The binder covered a largely helical surface of the delta subunit of DNA polymerase III from Staphylococcus aureus, where leucine, isoleucine and aromatic side chains lie among polar and charged ones. All structures here were modelled, so every effect on binding is a prediction, not a measurement.

The target sequence was: VHTRRKKEQAIHLVKDLITMKEEPIKLLALITSNYRLFYQCKILSQKGYSGQQIAKTIGVHPYRVKLALGQVRHYQLDELLNIIDACAETDYKLKSSYMDKQLILELFILSL

The starting design, an 80-residue minibinder with three helices, was: DEEDEEDRETVEILQALLKFLAAYQDAEDESDRNLYTLVMNLVYDYMEELTPSTDPEIREEVYALWDMFMEAWERWEDRR

The binder's second helix supplied most of the contacts, flanked by the first and third. Each new design was made from, and compared with, the best one so far, called the parent.

The first design carried E12L, in the binder's first helix, where the glutamate had only grazed target M20. The change was predicted to be neutral and was not kept. Leucine made equally slight contact, so its extra hydrophobicity probably had little to act on.

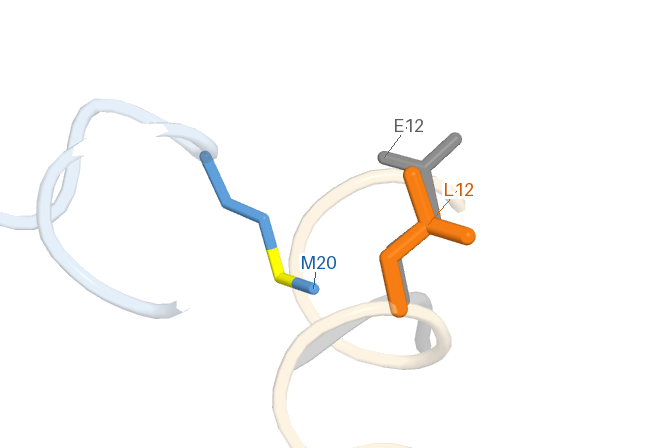
E12L beside target M20, with the old side chain in gray, the new one in orange and target residues in blue. These views use one predicted model apiece and draw its polar contacts as dashes; the description keeps to bonds found in a majority of the models.

L35Y replaced a leucine in the second helix that packed against target A10. This design was a far poorer predicted binder, and it could not be placed on the target with confidence. The site may have lacked room for a large ring with a polar tip.

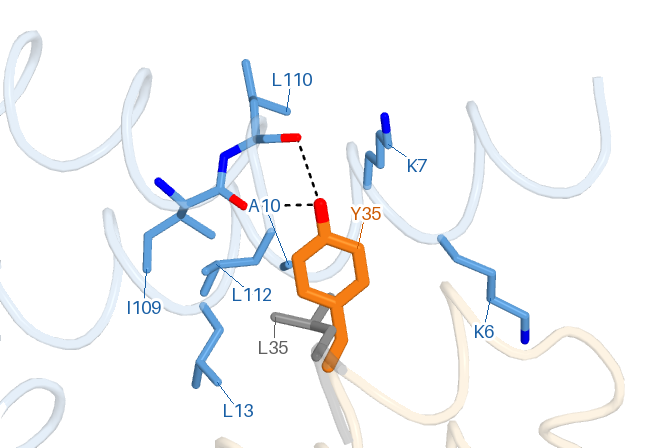
L35Y with target K6, K7, A10, L13 and L112.

Y24D exchanged a loop tyrosine, which rested on target Q9, for aspartate. The modelled interaction got stronger, and this design became the parent. D24 barely reached target K6, but in the first helix, binder I13, L17 and F20 gained contacts with target L17, L13 and K6, respectively, while some packing was lost elsewhere. Removing the ring may have let that helix settle differently, and an acid may have suited the nearby lysine.

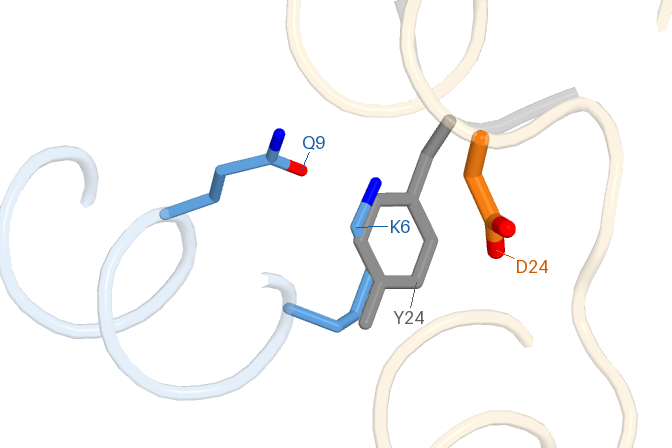
Y24D with target K6 and Q9.

In the second helix, D45V replaced an aspartate that packed on target L30, hydrogen-bonded to N34 and formed a salt bridge with R64. The change was predicted to be harmful. Valine retained only the L30 contact, and binder Y46 lost its packing on target L27. A short, branched side chain, poorly suited to helices, probably offered too little in return for the polar contacts.

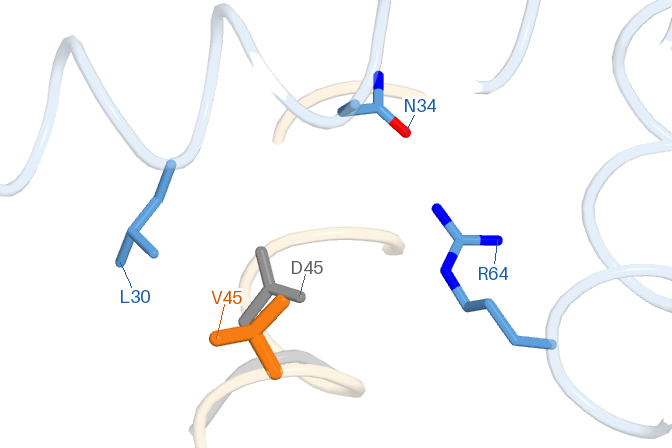
D45V with target L30, N34 and R64.

I13W put tryptophan in place of the first-helix isoleucine that lay against target L17. It was predicted to be strongly deleterious, and no reliable binding arrangement emerged. The indole ring was plausibly too bulky to fit between the helices.

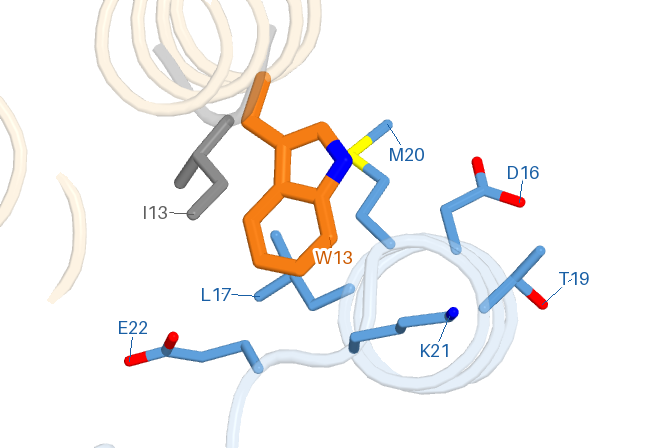
I13W, overlaid on the parent's pose, near target L17, M20 and E22.

D45Y returned to the aspartate that contacted target L30, N34 and R64. This change was predicted to be harmless, though it offered no advantage and was not kept. Tyrosine gave up the hydrogen bond and salt bridge but packed on target K26 as well as L30. The salt bridge was therefore apparently dispensable: tyrosine's longer reach may have provided compensation that valine could not.

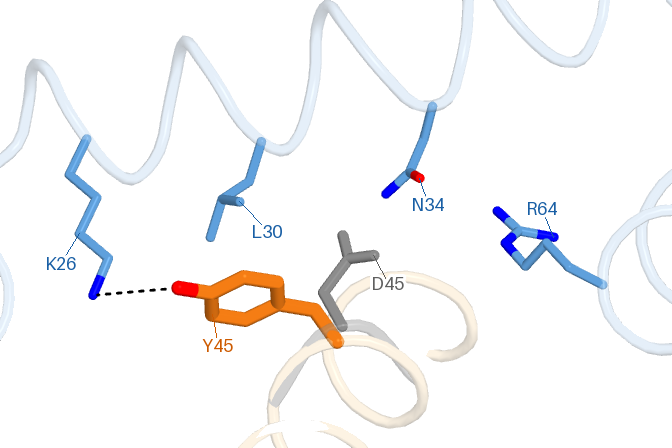
D45Y with target K26, L30, N34 and R64.

The next design combined E6R, at a first-helix position with no consistent target contact, and W73Y, at a third-helix tryptophan that packed on target L67 and Q71. It was a better predicted binder, and both changes passed into the new parent. R6 found no consistent partner in this model, Y73 retained the L67 contact, and binder N41 lost its hydrogen bond to target Q71. These contacts did not explain the gain, and neither change could be credited alone.

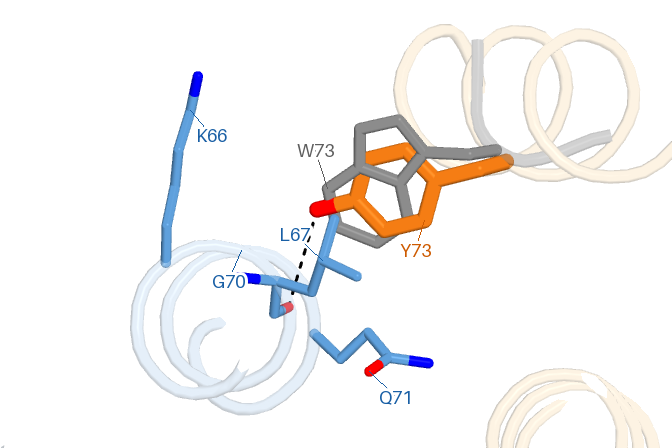
W73Y with target K66, L67, G70 and Q71.

A23E altered a first-helix alanine that lightly touched target K6 and Q9. The modelled interaction was essentially unchanged, so the alanine stayed. Glutamate only brushed K6 and formed no salt bridge, suggesting that an opposite charge in the vicinity was not enough.

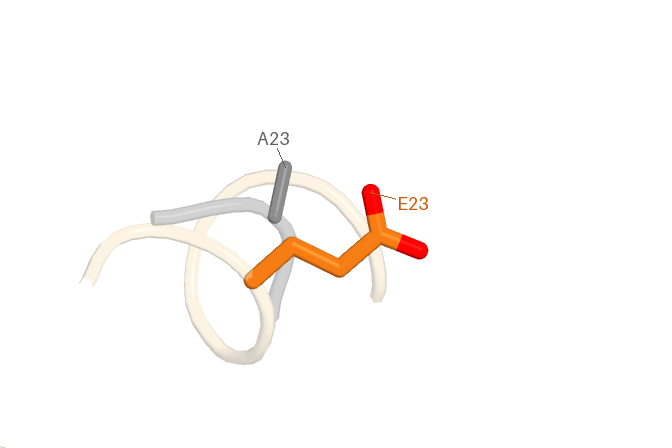
A23E, with the parent overlaid on the new pose and no target residue close enough to be drawn.

M40N and L42Y were made together in the second helix, where the methionine had skimmed target Q71 and the leucine had packed on L30 and I31. The pair was predicted to be very harmful, leaving the binder's position uncertain. Tyrosine may have crowded the hydrophobic patch, or asparagine may have weakened the helix; their effects could not be separated.

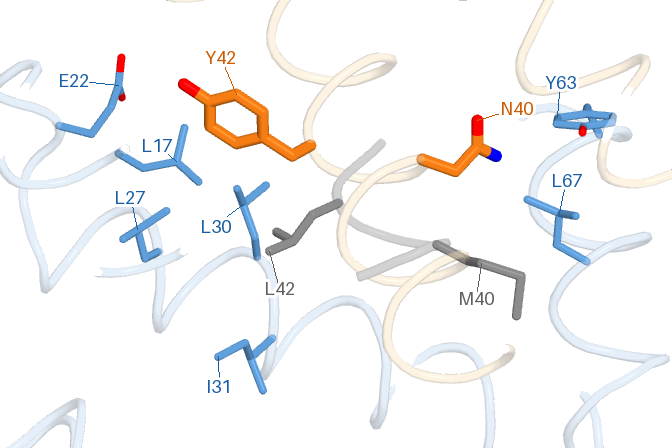
L42Y and M40N with target L27, L30, I31, Y63 and L67.

Y73T removed the third-helix ring that rested on target L67. The change was predicted to be neutral, and the parent kept its tyrosine. Threonine made no lasting target contact, which implied that the ring had contributed little.

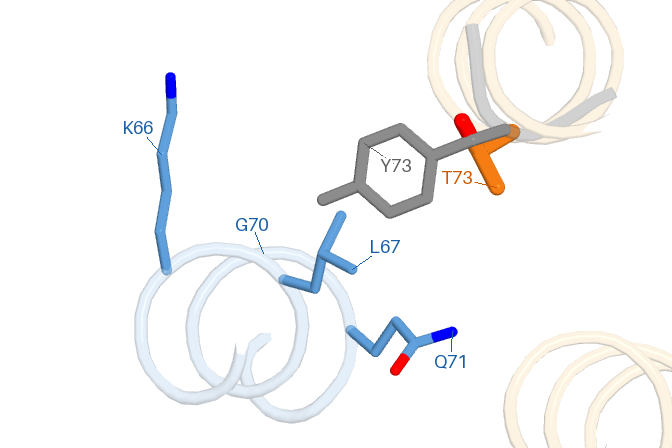
Y73T with target K66, L67, G70 and Q71.

L35I substituted an isomer for the second-helix leucine, which in this parent packed on target K6, K7, A10 and L112. The design was neither a better nor a poorer predicted binder and was set aside. Isoleucine touched K6, A10 and L112 only lightly, and binder F20 lost a backbone hydrogen bond to target K6. Similar size and hydrophobicity seemed sufficient, even with looser packing.

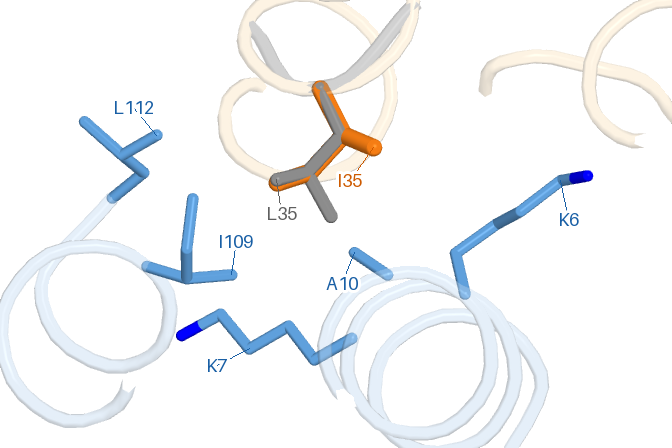
L35I with target K6, K7, A10 and L112.

Another design paired L38H, at a second-helix leucine packed against target I31, with M70V, at a third-helix methionine that just reached target Y63. It was a much poorer predicted binder, with no dependable placement on the target. Burying a polar imidazole among hydrophobic side chains was a plausible cause, although the valine could also have contributed.

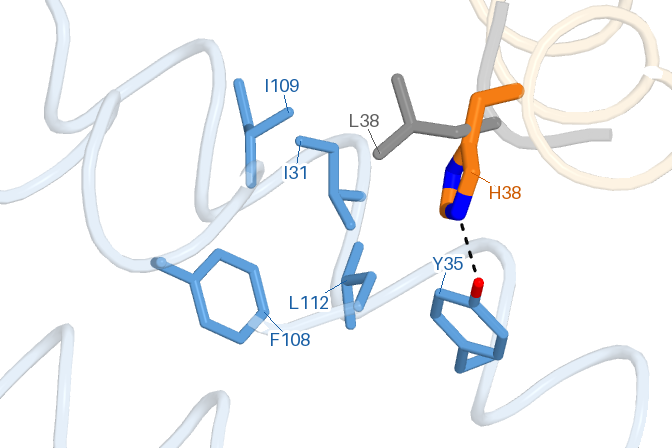
L38H with target I31, Y35, F108, I109 and L112.

L35D introduced a charge where leucine had contacted target K6, K7, A10 and L112. The modelled interaction got much weaker. Aspartate packed on K7 and formed a salt bridge with it, but lost the other contacts, and new hydrogen bonds elsewhere did not compensate. Taken with the tyrosine and isoleucine results, this suggested a site that needed a medium-sized aliphatic side chain.

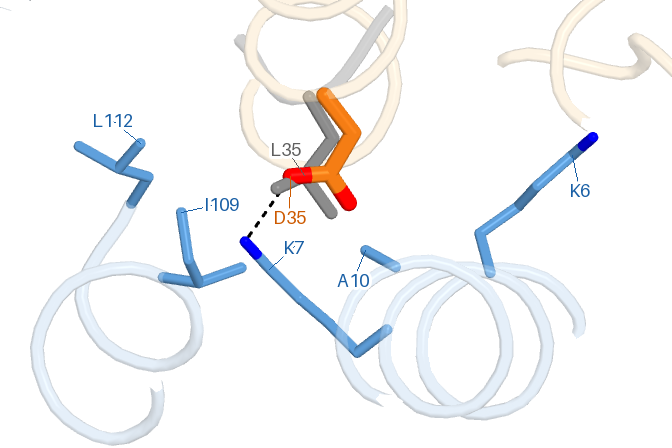
L35D with target K6, K7, A10, I109 and L112.

R80M changed the binder's C-terminal arginine, which had no stable target contact in the parent. The change was predicted to be beneficial and was carried forward. Methionine packed on target H74, and binder I13 gained contact with target M20. An uncharged, flexible side chain probably suited this basic edge, where the arginine had lain close to target R73 in the starting design.

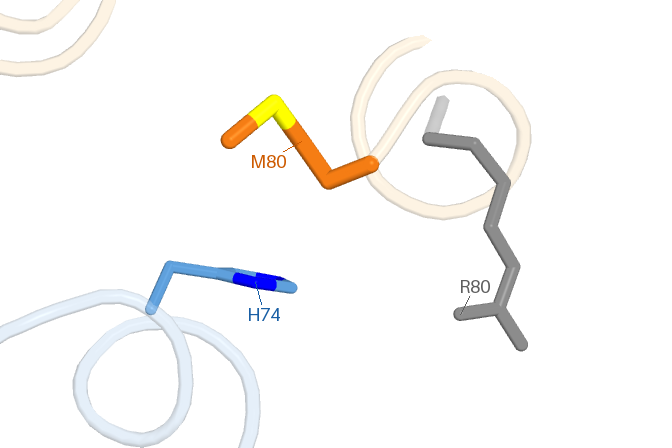
R80M with target H74.

E28A, at a loop glutamate in faint contact with target H2, was combined with L38H, at the leucine that packed on target I31. Together they were predicted to be severely deleterious, and the model gave no trustworthy arrangement. Both designs containing L38H had now fared very poorly, casting suspicion on the histidine, although it was never tested alone.

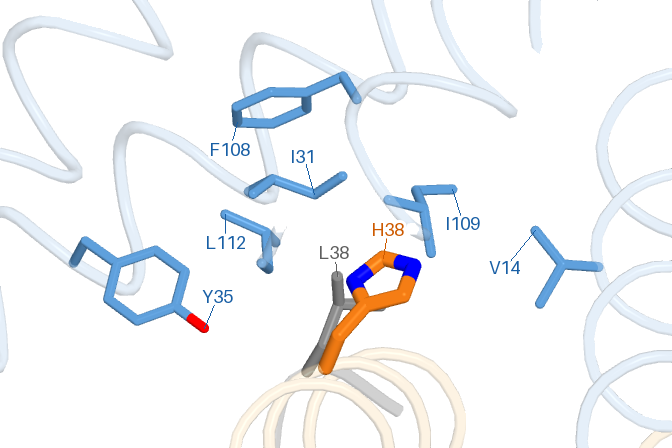
L38H with target V14, I31, Y35, F108 and L112.

I13T placed a smaller, more polar residue where the first-helix isoleucine packed on target L17 and M20. The modelled interaction got weaker, and the change was discarded. Threonine still touched both residues but probably buried less hydrophobic surface, while binder W66 and Y73 lost contacts with target Y63 and Q71, respectively. With tryptophan also disfavored, the position appeared sensitive to both size and polarity.

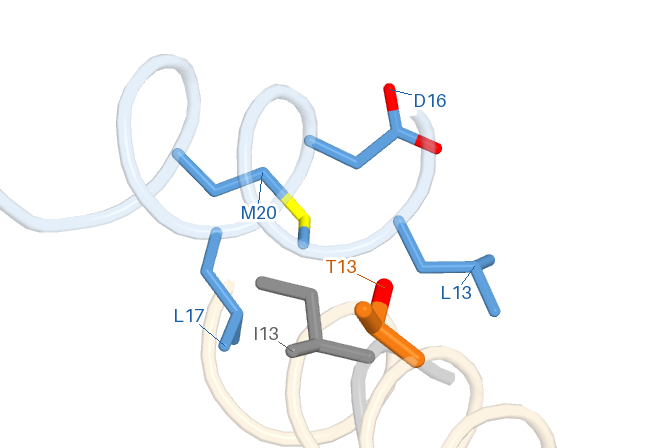
I13T, with the parent overlaid on the new pose, near target L13, D16, L17 and M20.

The best design overall carried E6R, Y24D, W73Y and R80M. It was a far better predicted binder than the starting design, and its interface was modelled with confidence. In this model, binder R6 formed a salt bridge with target E22, although it also lay near the like-charged K26.

Its sequence was: DEEDERDRETVEILQALLKFLAADQDAEDESDRNLYTLVMNLVYDYMEELTPSTDPEIREEVYALWDMFMEAYERWEDRM

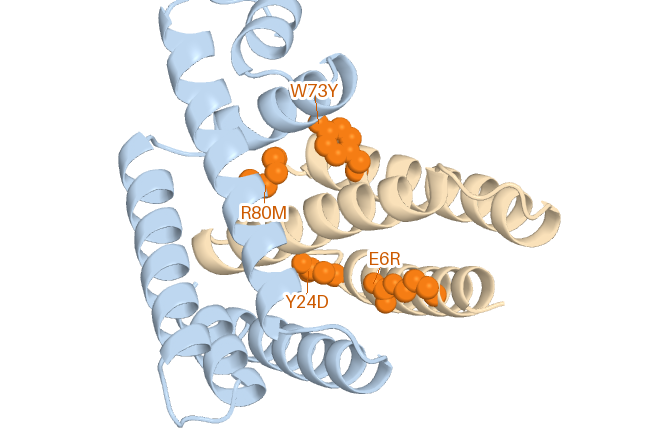
The final complex, with the target in pale blue, the binder in pale orange and side chains that differ from the start as orange spheres.

For this target, the predictions favored an interface built on medium-sized aliphatic side chains: binder I13 against target L17 and M20, and leucine or isoleucine at binder position 35 against target A10 and L112. Bulky rings and small polar or charged residues were disfavored at both sites. Binder L38 and L42, on the patch formed by target L30 and I31, also appeared worth preserving, though that evidence came only from paired changes. Binder position 45 accepted either an aspartate that paired with target N34 and R64 or a tyrosine that packed on K26 and L30, whereas valine was a change to avoid.

Around this core, the predictions favored aspartate over tyrosine at binder position 24, and methionine over arginine at position 80, beside target H74. The changes tried singly at binder positions 12, 23 and 73 made little difference. Gains came from adjusting the edges while keeping the hydrophobic core, where even a new salt bridge did not make up for lost packing.